# A nanobody against a type III secretion chaperone

A glutamate flanked by arginines and aromatic side chains marks a largely helical site on the target, a type III secretion system chaperone from a Candidatus Competibacteraceae bacterium.

The target sequence, possibly a single domain: MSESQTLDELMIEAAELADLDEVIRVQEDRTAWLLGINDQDTVLAEWQEATRRMLFMLEIGPLPEQDRERWLREVLYYNLLWRQTGGARIALLPPEERLQLLLDVHAEQLGATQIVTVLDNLAQVAQAWRKTLNIAAEGATEQETTASSPSESPNHFIRV

The starting nanobody: QVQLQESGGGLVQAGGSLRLSCAASGRIALIFLMGWYRQAPGKERELVATIFLRDLTHYADSVRGRFTIARDNAKNTVYLQMNSLNPEDTAVYYCNAFIFLEGTGRLLEYWGQGTQVTVSS

Predicted structure:
Amino acid sequence: MSESQTLDELMIEAAELADLDEVIRVQEDRTAWLLGINDQDTVLAEWQEATRRMLFMLEIGPLPEQDRERWLREVLYYNLLWRQTGGARIALLPPEERLQLLLDVHAEQLGATQIVTVLDNLAQVAQAWRKTLNIAAEGATEQETTASSPSESPNHFIRV
Amino acid sequence: QVQLQESGGGLVQAGGSLRLSCAASGRIALIFLMGWYRQAPGKERELVATIFLRDLTHYADSVRGRFTIARDNAKNTVYLQMNSLNPEDTAVYYCNAFIFLEGTGRLLEYWGQGTQVTVSS
Repeated sequence: MSESQTLDELMIEAAELADLDEVIRVQEDRTAWLLGINDQDTVLAEWQEATRRMLFMLEIGPLPEQDRERWLREVLYYNLLWRQTGGARIALLPPEERLQLLLDVHAEQLGATQIVTVLDNLAQVAQAWRKTLNIAAEGATEQETTASSPSESPNHFIRV
Repeated sequence: QVQLQESGGGLVQAGGSLRLSCAASGRIALIFLMGWYRQAPGKERELVATIFLRDLTHYADSVRGRFTIARDNAKNTVYLQMNSLNPEDTAVYYCNAFIFLEGTGRLLEYWGQGTQVTVSS
């Protein structure tokens, strides 16, 4: 049985444990899957042979048009705190500058239960980031919060 | 394992000030996002203010310039300074947080039980 076939079986097992909506093998010559977690979230899982790691990637959404520098600083700070967040990181995918949440797991730690935990954590973190993005999109005027966070009044409220 | 406890609510006259506190306790690895929501009688719960990992903040239009949110990470506490209060600010104020749990790495959402703020004319 090839390593690819063993990984296919692992993804099916994880999908059953997590009761996933869908599991699709992406390309025959790549070892990658699309994992449909719910109506809004699809995770790309791709095997990285050279490092023997499974990479999991989930799109968060577009980088906001307003307060871009402050958002990028928060993202970089999130990435610094990798020990507290379980090792996930956020990257910016060109050309449209869409925020991606990434986590890789070494083969020695890769199992169906671990995959379920990863998928759940990625979805929850992405939803939390999207909540803050929705607040920004709904009309918080970006404000420099260099001191005691005074803000001018924009014209939007965000429901969460 | 984690609990949010609000304090600082009460009765205040219009034009006055209050400072709400929300302390998180339990096995906390990291507080990801904290904020305040409020619900007035007969209305839906609405966002008041949020603060992210460092100092990125967002405010509802109705409170911008009057309210200030801040966090003290050493105490796992978020504060809402409310100035220039008016009767329309009367509501139950709820603390909300997304918290990474120590040991598991799970991110979970928590709500406090709420604290009443009443602004009389």

All structures and binding effects here are computed, with none measured experimentally. Numbering is sequential along each chain and follows no antibody scheme. Each step mutates the incumbent, the best nanobody so far.

## CDR2 and the helix bearing target E74

What does F52E/R54K do in CDR2? It brings a large predicted loss, with no reliable bound structure. Binder F52 rests against target E74, W129 and T132, while R54 lies on Y77 and hydrogen-bonds to E74 through its backbone. Glutamate may be repelled by E74, and lysine keeps a positive charge near target R73, but their effects cannot be separated.

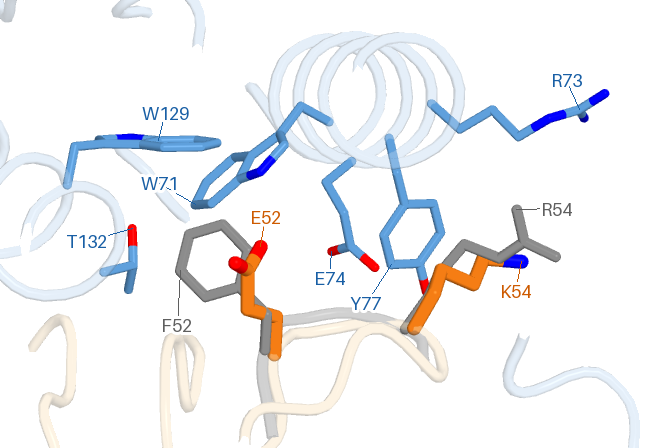
F52E/R54K overlaid on the earlier pose near target R73, E74 and W129, with old side chains gray, new ones orange and target residues blue. Dashes in these pictures mark polar contacts in a single prediction; the discussion ignores those that don't recur across predictions.

How does the neighboring mutation L53N fare? It scores far below the incumbent and yields no dependable pose. Binder L53 lies against target Y77 and Y78, its backbone bonded to E74. Asparagine is similar in size but polar, so these rings probably need a nonpolar partner.

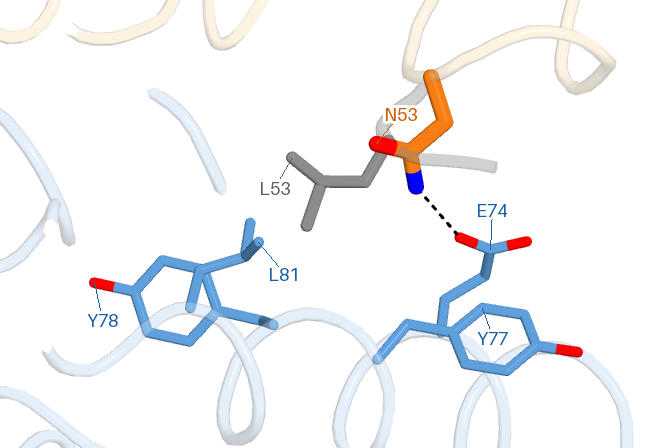
L53N beside target E74, Y77 and Y78.

And F32N/L53Q, spanning CDR1 and CDR2? The pair is predicted to impair binding severely, leaving the placement uncertain. Binder F32 contacts target Y78, A128 and W129, so both mutations put amides against an aromatic surface. Either could be responsible.

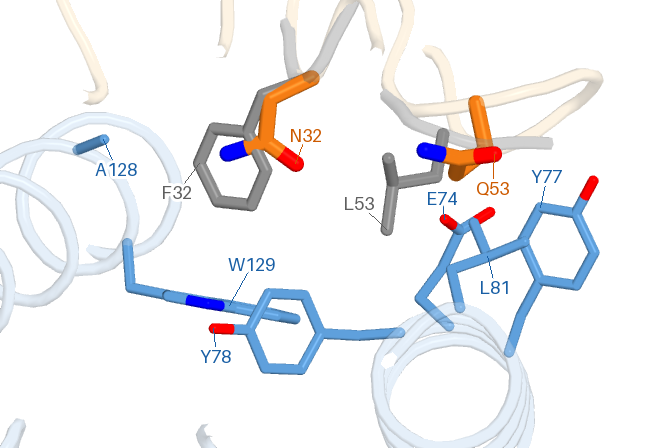
F32N/L53Q overlaid on the earlier pose near target Y77, Y78 and W129.

## CDR3 and the flanks of CDR2

What follows from F100T/G105R in CDR3? The nanobody is predicted to bind far more weakly, with no credible pose. Binder F100 covers target T85 and V125, while G105 only grazes N121. Threonine offers less nonpolar surface, and arginine adds bulk and charge, so both are plausible causes.

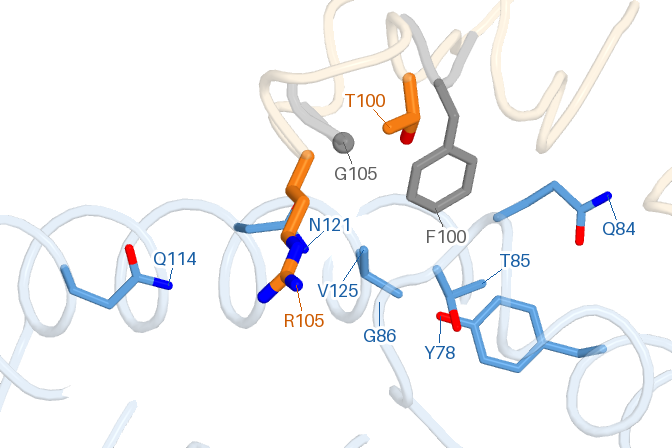
F100T/G105R near target T85, N121 and V125.

Where does T57E/L107H land? It scores far below the incumbent, and the complex cannot be modelled reliably. Binder T57 in CDR2 hardly reaches target R70, whereas L107 in CDR3 sits on Q124 and V125. A more polar histidine may spoil that packing, though the added glutamate could also contribute.

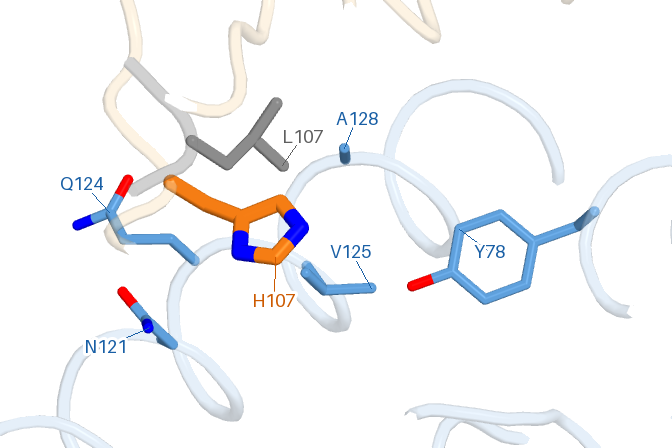
L107H near target Q124, V125 and A128.

What happens with L56R/R106S, in CDR2 and CDR3? A large predicted loss follows, again without a trustworthy pose. Binder L56 nestles against target R70, W71 and E74, where arginine could meet repulsion from R70. Serine also cannot keep the salt bridge between binder R106 and target D120.

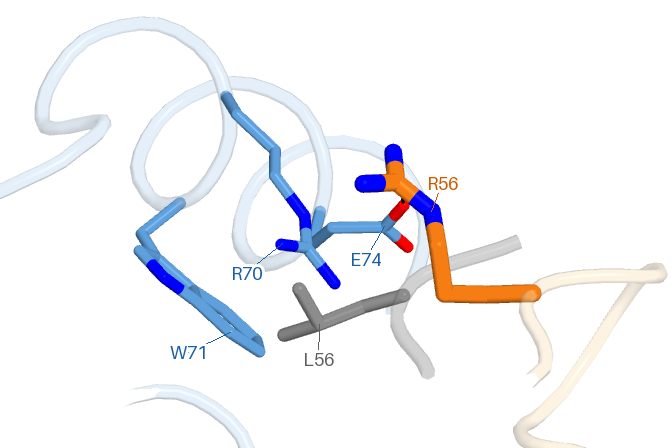
L56R beside target R70, W71 and E74.

What about Y59R, at the end of CDR2? Predicted binding is essentially unchanged, and the incumbent stays. Neither side chain keeps a steady contact with the target. The pose shifts, taking binder F52 off target E74 and W129 but also separating binder R54 from the like-charged target R73, changes that may offset each other.

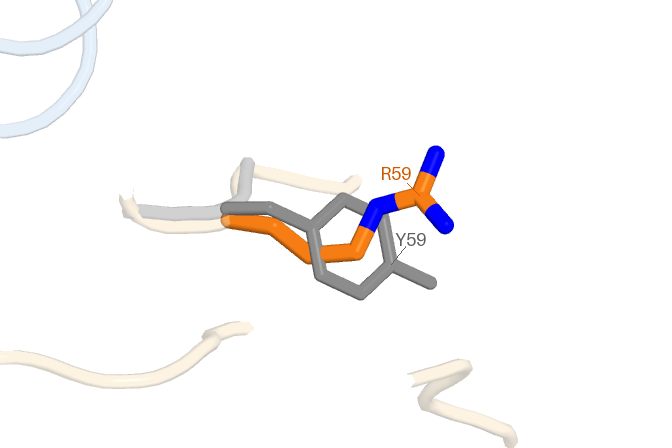
Y59R with the old binder overlaid on the new pose and no target residue near enough to draw.

## CDR1, CDR2 and the aromatic surface

How does L30F/R54I, in CDR1 and CDR2, compare? It is predicted to bind more tightly and becomes the incumbent. Binder F30 keeps leucine's contacts with target L81 and Q84 and adds T85. I54 preserves the backbone bond to target E74 and packs against R73, E74 and Y77 without arginine's positive charge.

As the pose shifts, binder D55 forms a salt bridge with target R73, while binder L107 stops packing against target Q124. Relief of charge repulsion is a reasonable explanation, although neither mutation is tested alone.

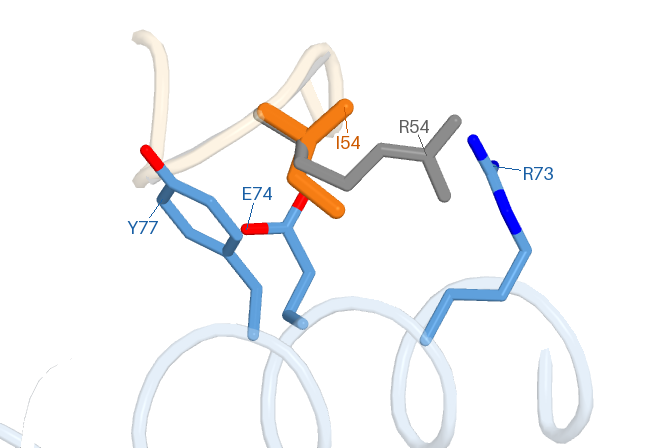
R54I near target R73, E74 and Y77, with the old binder overlaid on the new pose.

What does L53K do in this background? It is predicted to impair binding sharply, and no reliable pose emerges. Lysine might seem suited to target E74, but binder L53 bonds to that residue through its backbone. Its side chain meets Y77 and Y78, where a charge is probably costly to bury.

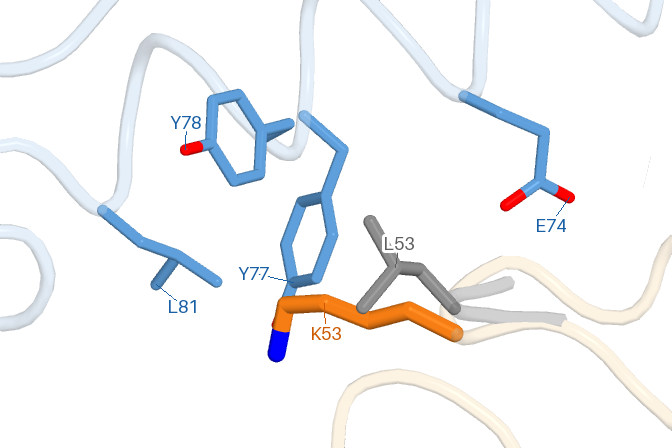
L53K overlaid on the earlier pose near target E74, Y77 and Y78.

What comes of L53F/G105Y? The pair scores far below the incumbent, with the bound arrangement unresolved. Phenylalanine stays nonpolar but may fit target Y77 and Y78 less well than leucine. Tyrosine adds a ring where binder G105 only brushes target Q84 and N121, so crowding is possible at either position.

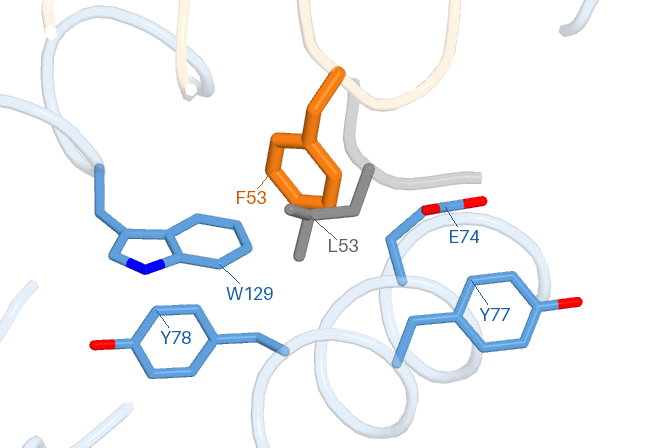
L53F beside target Y77, Y78 and W129.

How does F52L fare by itself? It gives a predicted gain and is carried forward. Binder L52 retains contacts with target W71, E74 and W129 and gives up T132, which binder L33 picks up. Binder F32 loses target Y78, and D55 loses its bridge to target R73. These contacts do not explain the gain, though a smaller nonpolar side chain may settle more easily here.

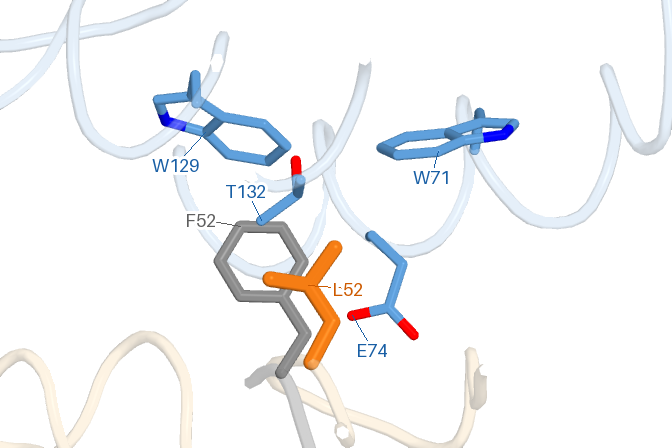
F52L among target W71, E74, W129 and T132.

## Around target L81 and K131

What is the effect of F30L/F98D, in CDR1 and CDR3? The pair is predicted to improve binding and becomes the incumbent. The restored binder L30 keeps target L81 and Q84 but releases T85. D98 replaces a ring resting on target A128 and K131 with a salt bridge to K131.

That lysine also gains packing from binder L33 and a hydrogen bond from N96, while losing one from framework Y37. Binder L52 now reaches target T132. Charge pairing plausibly helps, but the reversion's share is unknown.

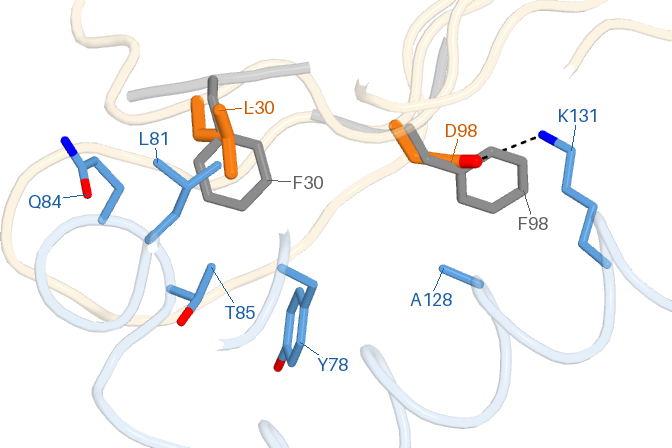
F30L/F98D near target L81, Q84, A128 and K131.

And L53Y/R106L? The result is a large predicted loss, with no convincing pose. Binder R106 now only skims target N121 and Q124, whereas L53 still holds Y77 and Y78. That makes the bulkier tyrosine the likelier cause, though it is not isolated.

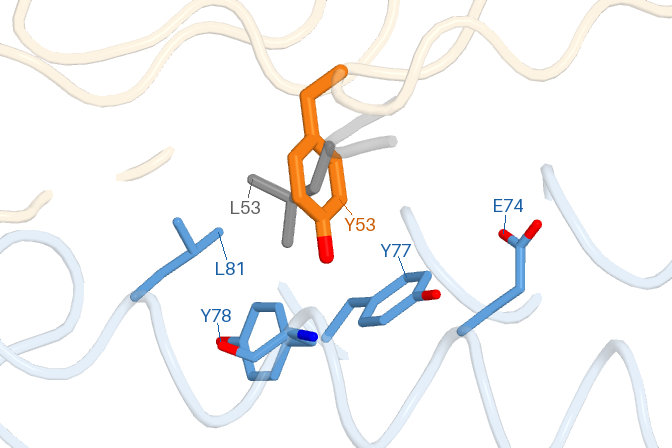
L53Y beside target Y77, Y78 and L81.

What does L30S/L53T produce? It is predicted to bind much more weakly. Binder S30 loses target Q84 and scarcely meets L81. T53 keeps the backbone bond to target E74 and the contact with Y77, but loses Y78. Both small polar side chains seem to leave too little packing.

Binder L52 also leaves target W129, and binder T104 loses its backbone bond to target N121. A renewed bridge from binder R106 to target D120 does not compensate.

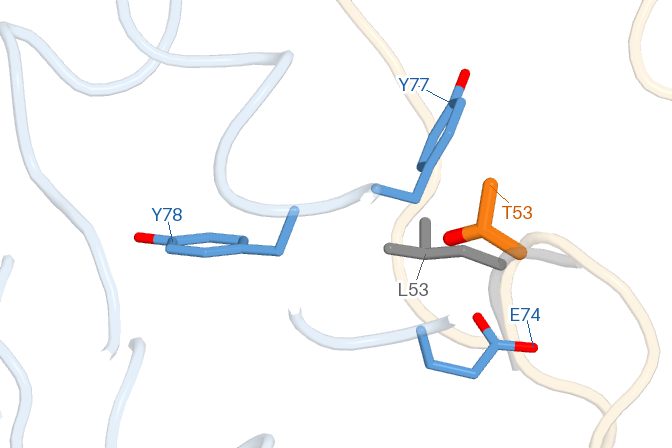
L53T beside target E74, Y77 and Y78.

## The helix bearing target V125, and the CDR2 loop

Where does G105Y/L107F in CDR3 stand? It scores below the incumbent. Binder Y105 gains packing on target Q84, T85 and G86. F107 still touches Q124 and A128, but loses leucine's contact with V125 and its backbone bond to Q124. Those losses may outweigh the additions, which include binder D61 touching target E142 and binder R106 pairing with target D120.

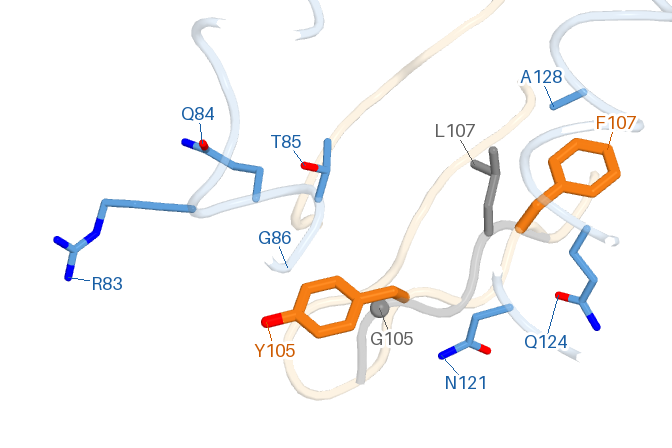
G105Y/L107F near target Q84, T85, Q124 and A128.

How about F32Y/L107R? The pair is predicted to impair binding heavily, with no dependable placement. Tyrosine adds a hydroxyl where binder F32 meets target A128 and W129. Arginine brings charge to the patch that binder L107 covers, including target V125 and A128. Either could disturb nonpolar packing.

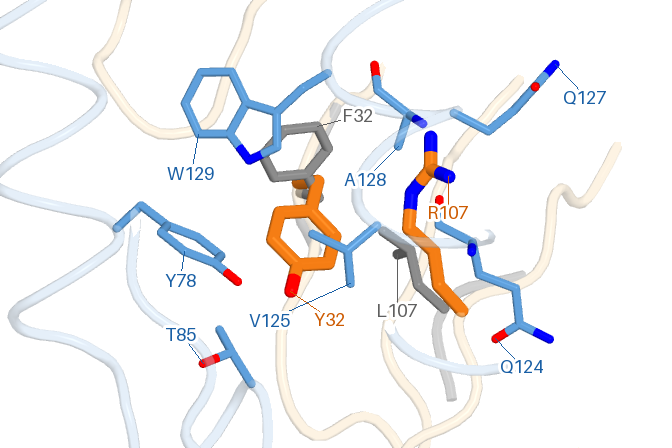
F32Y/L107R overlaid on the earlier pose near target V125, A128 and W129.

What happens with T50K/L53D in CDR2? A large predicted loss leaves the pose undetermined and the incumbent in place. Binder T50 only just reaches target I135, and a long, charged lysine may fit poorly there. Aspartate removes the leucine from target Y77 and Y78 and sets an acid near E74, consistent with the other losses at binder position 53.

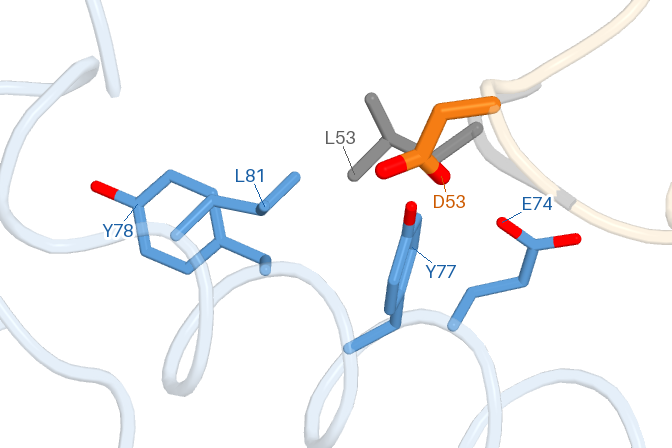
T50K/L53D, showing L53D overlaid on the earlier pose near target E74, Y77 and Y78.

## What the target asks of a binder

The best design carries F52L/R54I/F98D and scores far above the start, with a confidently predicted interface.

Its sequence: QVQLQESGGGLVQAGGSLRLSCAASGRIALIFLMGWYRQAPGKERELVATILLIDLTHYADSVRGRFTIARDNAKNTVYLQMNSLNPEDTAVYYCNADIFLEGTGRLLEYWGQGTQVTVSS

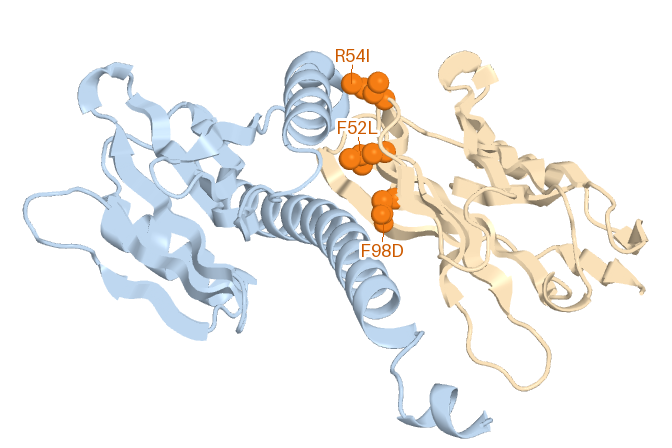
The final complex, with the target pale blue, the binder pale orange and side chains that differ from the start shown as orange spheres.

The predictions favor a largely nonpolar CDR2 whose backbone, from position 53 to 56, hydrogen-bonds to target E74. Leucine at binder position 53 suits target Y77 and Y78: every design replacing it scores far lower, although only asparagine and lysine are tested alone. Leucine is also preferred to phenylalanine at binder position 52, beside target W71 and W129.

Paired mutations give less certain support for isoleucine at binder position 54, beside target R73, and aspartate at 98, which joins binder N96 and E109 around target K131. They also favor keeping binder L56 on target W71, F32 on W129, F100 and L107 on V125, and a sizeable nonpolar residue at position 30 on L81.

The predictions argue for avoiding polar or charged side chains at these nonpolar contacts, positive charge beside target R73, and aromatic rings in place of binder L53 or L107.